# Designing an antibody Fv against an archaeal PRC-barrel domain protein

The target, a PRC-barrel domain protein from Archaea: MKIFAEELRNKEIYSSDGLKLGIIDNLVVDTKTGKVLHILVWPAETVDMTRFRVDSQQRIVLPFNKIKSIKDVVIMAPLSE

The starting Fv, numbered sequentially along VH and VL: VH: EVQLQESGPSLVKPSQTLSLTCSVTGDPVTKRSWSWIRKFPGNKLEYMGYIGQSGITYYHPSLKSRISITRDTSKNQYYLQLNSVTTEDTATYYCASRRGSVWGAGTTVTVSS VL: DIVLTQSPATLSVTPGDSVSLSCRASQSVYKPLHWYQQKSHESPRLLIKYANILQSGIPSRFSGSGSGTDFTLSINSVETEDFGMYFCQQLYQNPSTFGGGTKLEIK

Backbone model:
């Protein structure tokens, strides 16, 4: 499935267990491999920031390879291992 | 719909402790990080601190020696205590969600002899 | 602390005018900058989050732009209910700080 990166921007993102994560702001790409590594998300009010990796701009950093579906909202696979 | 309502005294004497309550309706108090913000005469806003979902707190450095933010999950409330107040603590006090999407109506507290 | 300077202090306009309000940070705050409206005897209302994301329920005549140190709140075609105080807040670095406000008033 192909999607333009701009189409992800400002979509709401949820975990598959129903947790609202926030709003997608940007992607992190590895310039050597061309792989998208991370999604940068403005956290929802309900997000406990202590449970996530947080960048210098106060965005939560989520693994791109955990995206489960992309429709009107983005659904992540469970983030705990 | 989440709603916030401040309650507490409108007058406190210098050197006493200011104690305010924020009653949360619509969601459990543990569902968000919650803050206290005050507005001084002259429209200056100060972010006093917050309590996170895990119960971890952050306090403004200028207040750290005399501020406490706590919560009671059984009452669905969180609290502000500000020790050793002076007339410079006279302000309108707001409870609000940490990221600003929900605010209480505010309560005016005057510190005066 | 990061200082936010809002200008102008007062902006007098006629309903229907389009306006821009400025918020400048003493150092980069990147994108975590929120805009609030506060009318007399009311609590603040969130308008714009993260510099340019419109809060749910806010009319589309409000928009935000900027990143880093220079931020703008724009109101296209001001309506009579828009008069009041406007504040910016940075949430990039603790302690979070607010600007001094811009009063939007009827000419």
């Amino acid at each position: 499935m192909k999607i333009f990166a701009e189409e992800l921007r400002n979509k709401e993102i949820y975990s598959s267990d129903g947790l609202k994560l926030g709003i997608i702001d940007n992607l992190v790409v590895d310039t050597k491999t061309g792989k998208v590594l991370h999604i940068l998300v403005w956290p929802a009010e309900t997000v406990d920031m202590t449970r996530f990796r947080v960048d210098s701009q106060q965005r939560i950093v989520l693994p791109f390879n955990k995206i489960k579906s992309i429709k009107d909202v983005v659904i992540m696979a469970p983030l705990s291992e | 719909e989440v709603q916030l309502q401040e309650s507490g005294p409108s007058l406190v004497k210098p050197s006493q402790t200011l104690s305010l309550t924020c009653s949360v309706t619509g969601d459990p108090v543990t569902k968000r990080s919650w803050s206290w913000i005050r507005k001084f005469p002259g429209n200056k806003l100060e972010y006093m601190g917050y309590i996170g979902q895990s119960g971890i707190t952050y306090y403004h450095p200028s207040l750290k020696s005399r501020i406490s933010i706590t919560r009671d999950t059984s009452k669905n409330q969180y609290y502000l205590q500000l020790n050793s107040v002076t007339t410079e603590d006279t302000a309108t006090y707001y409870c609000a969600s940490r990221r600003g999407s929900v605010w209480g109506a505010g309560t005016t507290v005057t510190v005066s002899s | 602390d990061i200082v936010l300077t809002q200008s102008p202090a007062t902006l007098s306009v006629t309903p229907g005018d389009s306006v821009s309000l400025s918020c400048r940070a003493s150092q980069s705050v990147y994108k975590p900058l929120h805009w609030y409206q506060q009318k007399s005897h009311e609590s603040p209302r969130l308008l714009i989050k993260y510099a340019n994301i419109l809060q749910s329920g806010i009319p589309s005549r409000f928009s935000g732009s900027g990143s880093g140190t220079d931020f703008t709140l724009s109101i296209n075609s001001v309506e009579t209910e828009d008069f009041g105080m406007y504040f910016c807040q940075q949430l990039y670095q603790n302690p979070s700080t607010f600007g001094g406000g811009t009063k939007l008033e009827i000419k």

All structures and binding effects described here were computed rather than measured.

Trial 1. VH S33N replaced a CDR-H1 serine that only grazed target E45. Predicted affinity decreased relative to the parent sequence, which was kept. The asparagine hydrogen-bonded to the backbone of target V47, while VH Q53 shifted its own bond from the backbone of V47 to that of D48. The new bond may simply have displaced a useful one.

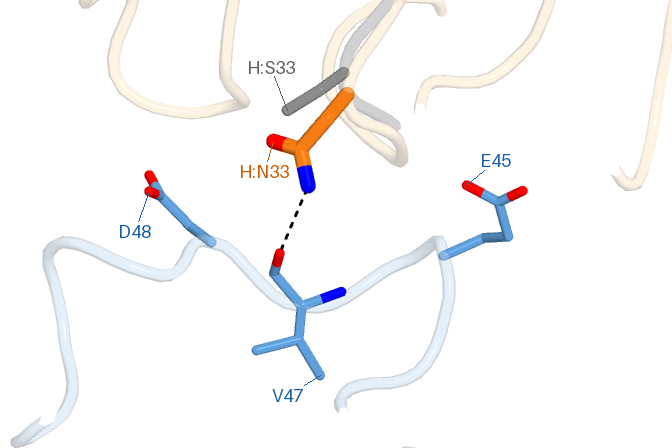
VH S33N near target E45, V47 and D48, with the old side chain gray, the new one orange and target residues blue. Throughout, dashed lines are the polar contacts of just the one model drawn; some don't hold up in repeat predictions, and the text doesn't count them.

Trial 2. VL Y50A+Y92L removed two tyrosines, the first resting against target W42 and the second against S56 and Q57. The modelled interface was worse than that of the parent sequence. VL A50 still reached W42, now joined by VL I53, while VL L92 retained only Q57. Losing aromatic surface was a plausible cost, though either substitution could have been responsible.

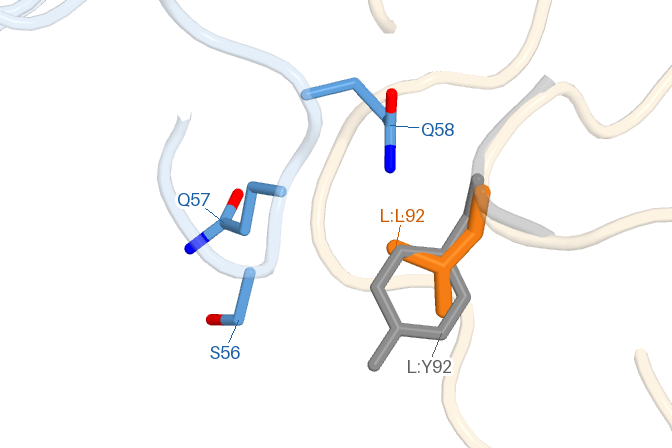
VL Y92L with target S56, Q57 and Q58.

Trial 3. VH S54K lengthened a CDR-H2 residue that lay just within reach of target D48 and T50. Our model estimated that binding was essentially unchanged, and the serine stayed. The lysine formed a salt bridge with D48 and a hydrogen bond to T50, but also approached target R51. Repulsion between the positive charges may have cancelled the gain.

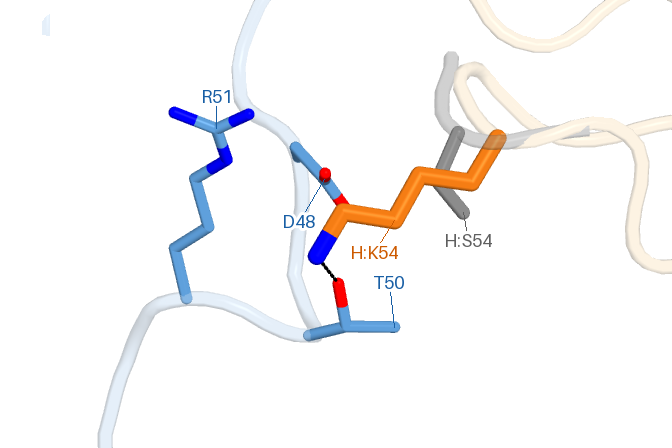
VH S54K with target D48, T50 and R51.

Trial 4. VL Y50N put a small polar amide in place of the CDR-L2 ring lying against target W42. It was expected to lower affinity sharply. The variant could not be placed reliably on the target, so its contacts were unknown. Because this substitution came alone, it suggested that W42, exposed on a strand, needed a broad, largely nonpolar partner.

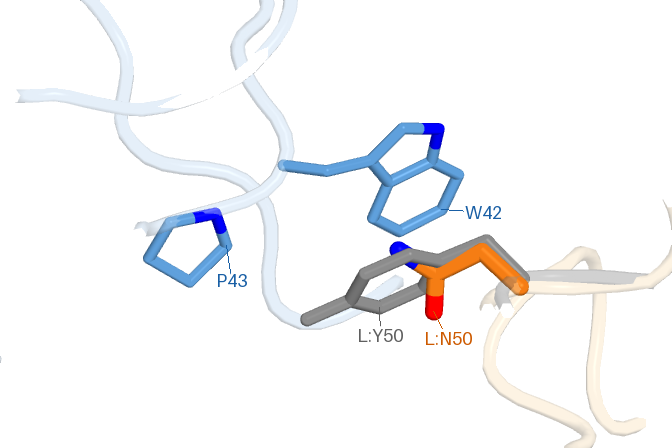
VL Y50N, laid onto the pose of the parent sequence, with target W42 and P43.

Trial 5. VH I56L exchanged one hydrophobic isomer for another at a CDR-H2 position that skimmed target T50. Predicted affinity roughly matched the parent sequence, which was retained. Leucine made equally little contact, so side-chain branching probably mattered little this far out.

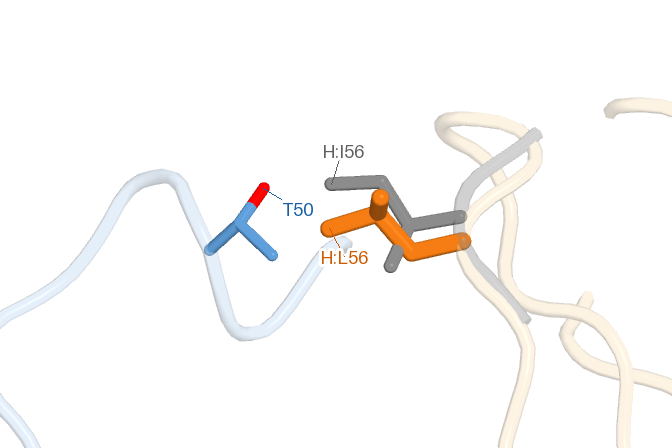
VH I56L with target T50.

Trial 6. VH R98W + VL L91S altered both third CDR loops. The arginine had marginal contact with target E45 and M49, and the leucine with Q58. The computed interface was far worse than that of the parent sequence, with no dependable binding geometry. Such faint original contacts did not explain the drop, though either residue might have supported its loop's shape.

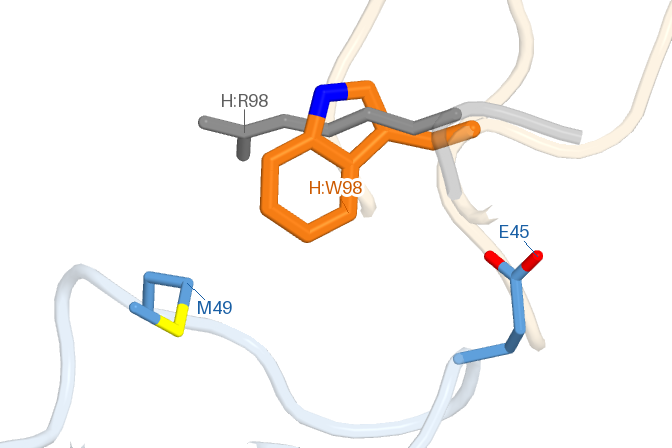
VH R98W, laid onto the pose of the parent sequence, with target E45 and M49.

Trial 7. VH Q53T shortened a CDR-H2 glutamine that hydrogen-bonded to the backbone of target T46 and V47 and leaned on D48. Our model estimated that it diminished binding. Threonine lost those bonds and only brushed V47 and D48. Although polar, it was apparently too short to reach the loop backbone as the glutamine amide had.

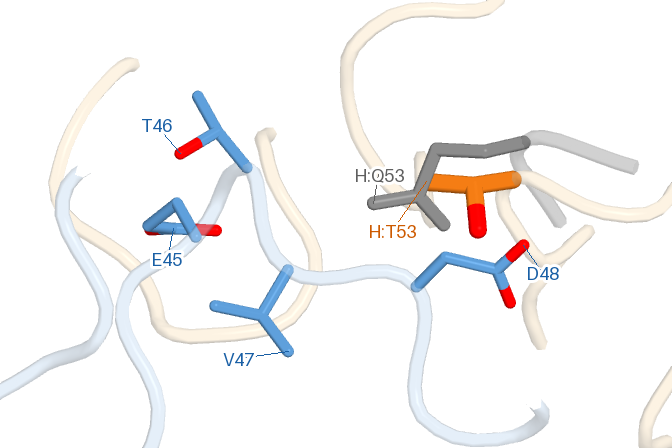
VH Q53T with target E45, T46, V47 and D48.

Trial 8. VH R32Y + VL Y50W changed an arginine lying against target E45 and the tyrosine on target W42. The pair was expected to raise affinity and became the new parent sequence. VH Y32 covered both E45 and T46, VL W50 spanned W42 and P43, and VL K31 gained a salt bridge to target D25. Broader ring surfaces probably helped, but the two contributions could not be separated.

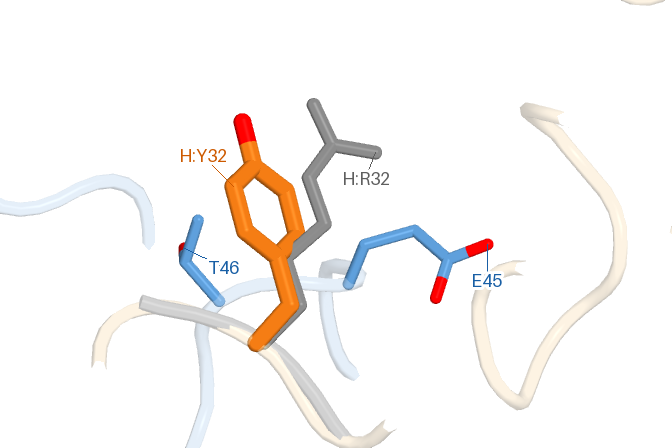
VH R32Y with target E45 and T46.

Trial 9. VL Y30G stripped away a CDR-L1 side chain that sat against target Q57. Predicted affinity increased relative to the parent sequence, and the glycine was carried forward. It hardly met Q57 itself, but the backbones of its neighbours, VL V29 and K31, now hydrogen-bonded to that residue. Removing the ring, or adding flexibility, likely let Q57 settle against the main chain.

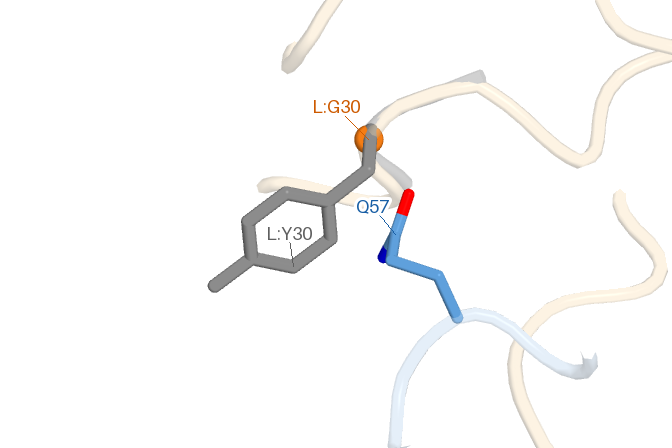
VL Y30G with target Q57.

Trial 10. This trial combined VH S101K + VL I53S+Y92A. The serine gripped target E45 through both backbone and side chain, the isoleucine contacted target I23, and the tyrosine's backbone by now bonded to target Q58. The modelled interface was much worse than that of the parent sequence, and no credible arrangement of the complex emerged. Lysine may have been too long for the snug E45 site despite its complementary charge, but the VL substitutions could equally have been the cause.

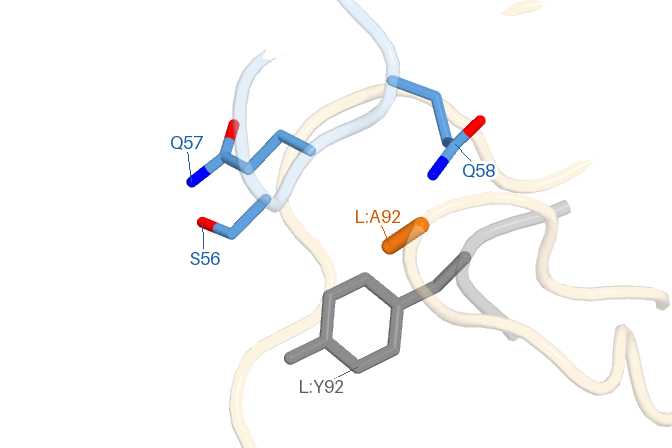
VL Y92A with target S56, Q57 and Q58.

Trial 11. VH Y32W+G52N + VL V29I enlarged three residues: the tyrosine over target E45 and T46, a glycine with no lasting target contact, and the valine whose backbone bonded to target Q57. Our model estimated that the combination boosted binding, and all three entered the parent sequence. VH W32 and VL I29 preserved their predecessors' contacts, VH N52 lightly met target T50, and VH S54 gained a hydrogen bond to target D48. The larger ring or the new bond may have helped, though no substitution was tested alone.

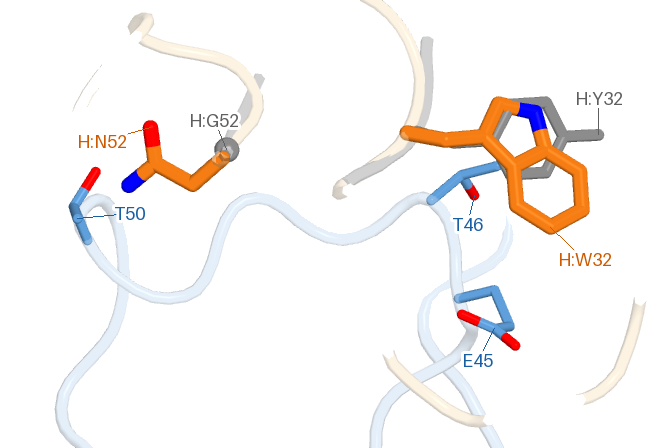
VH Y32W+G52N with target E45, T46 and T50.

Trial 12. VH W32L+S54N + VL W50Y replaced the tryptophan on target E45 and T46, the serine bonded to D48 and the tryptophan on W42. The set was expected to lower affinity and was dropped. VH L32 and VL Y50 touched the same partners, and VH N54 bonded to both D48 and T50. The smaller side chains perhaps covered those partners less fully, but the contacts alone did not account for the decline.

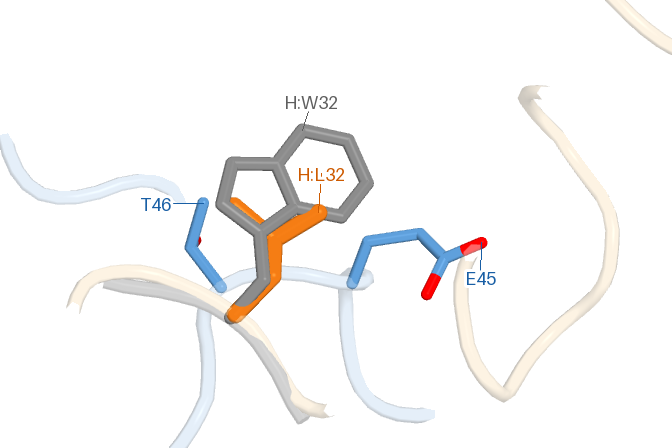
VH W32L with target E45 and T46.

Trial 13. VH K31Y+R99Y + VL K31T removed three positive charges. VH K31 lay against target T46, VH R99 against E45 and M49, and VL K31 against W42. Predicted affinity decreased relative to the parent sequence. VH Y31 scarcely reached T46, VH Y99 traded M49 for P43, and VL T31 lost W42, although the backbone bonds to E45 and Q57 survived. Lost packing or weaker attraction to this acidic surface could have been responsible.

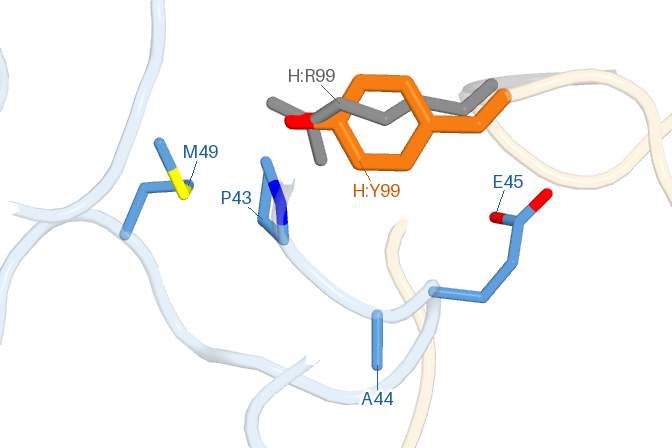
VH R99Y with target P43, A44, E45 and M49.

Trial 14. VH S33T added a methyl group to the serine at the fringe of target E45. The computed interface was about equal to that of the parent sequence, so the serine remained. Threonine stayed just as peripheral. Together with trial 1, this suggested that a small hydroxyl residue fitted here better than a longer amide.

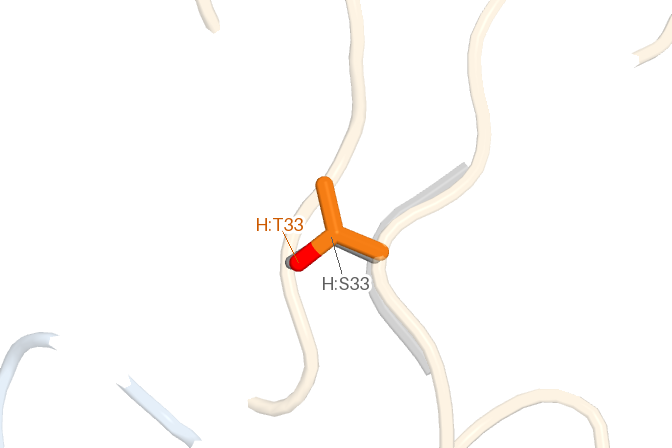
Close-up of VH S33T, with no target residue near enough to be drawn.

Trial 15. VL P32Q+Y92F changed a proline nestled against target W42 and Q57, and the tyrosine whose backbone bonded to Q58. Our model estimated that the pair greatly diminished binding. VL Q32 contacted W42, Q57 and Q58 and bonded to the Q57 backbone, but VL I29 and K31 both lost their bonds to Q57. VL F92 kept only a glancing contact with S56. The rigid proline may have held CDR-L1 in shape, although the missing tyrosine hydroxyl could also have mattered.

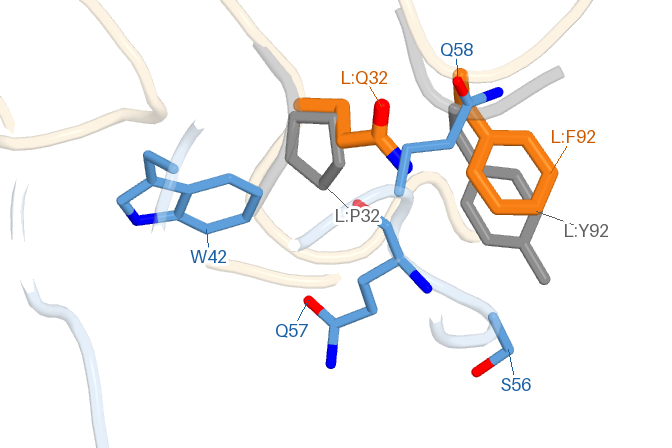
VL P32Q+Y92F with target W42, S56, Q57 and Q58.

Trial 16. VH S101T modified the CDR-H3 serine holding target E45 by backbone and side chain. It was expected to leave affinity about intact, and the parent sequence was kept. Threonine reproduced both hydrogen bonds and the packing, presumably because it offered a hydroxyl at the same distance from the main chain.

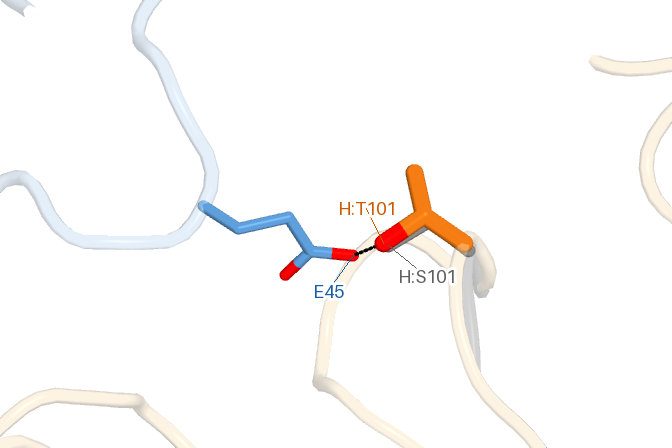
VH S101T with target E45.

The best design came from trial 11 and carried VH R32W+G52N + VL V29I+Y30G+Y50W. It was predicted to bind far better than the starting Fv, with a confidently modelled interface.

Its sequence: VH: EVQLQESGPSLVKPSQTLSLTCSVTGDPVTKWSWSWIRKFPGNKLEYMGYINQSGITYYHPSLKSRISITRDTSKNQYYLQLNSVTTEDTATYYCASRRGSVWGAGTTVTVSS VL: DIVLTQSPATLSVTPGDSVSLSCRASQSIGKPLHWYQQKSHESPRLLIKWANILQSGIPSRFSGSGSGTDFTLSINSVETEDFGMYFCQQLYQNPSTFGGGTKLEIK

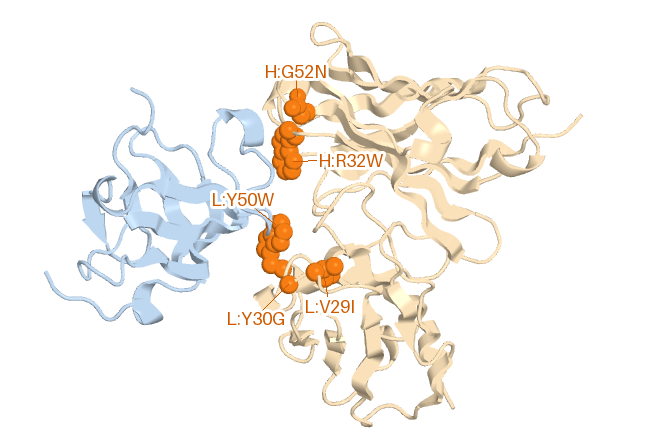
The final complex, with the target pale blue, the binder pale orange and side chains that differ from the start as orange spheres.

The predictions favored a binder that held three parts of the target. On the loop from E45 to D48, CDR-H3 surrounded E45 with the backbone of VH R99, G100 and S101 and the hydroxyls of S97 and S101, where threonine also served at 101. The favored design laid a large aromatic at VH 32 over E45 and T46, reached the loop backbone with the long amide of VH Q53, and bonded to D48 through VH S54.

At target W42, the predictions favored a broad ring at VL 50, tryptophan in the best design, supported by VL K31 and P32, with VL I53 against nearby target I23. At target Q57 and Q58, they favored backbone hydrogen bonds from VL 29, 31 and 92, with glycine at VL 30 apparently making room.

They disfavored asparagine at VL 50 or VH 33 and shortening VH Q53. More tentatively, since these substitutions came in groups, they argued against replacing VL P32, VL Y92 or the basic residues at the interface. Extra contacts offered little when they disturbed existing hydrogen bonds or brought like charges together.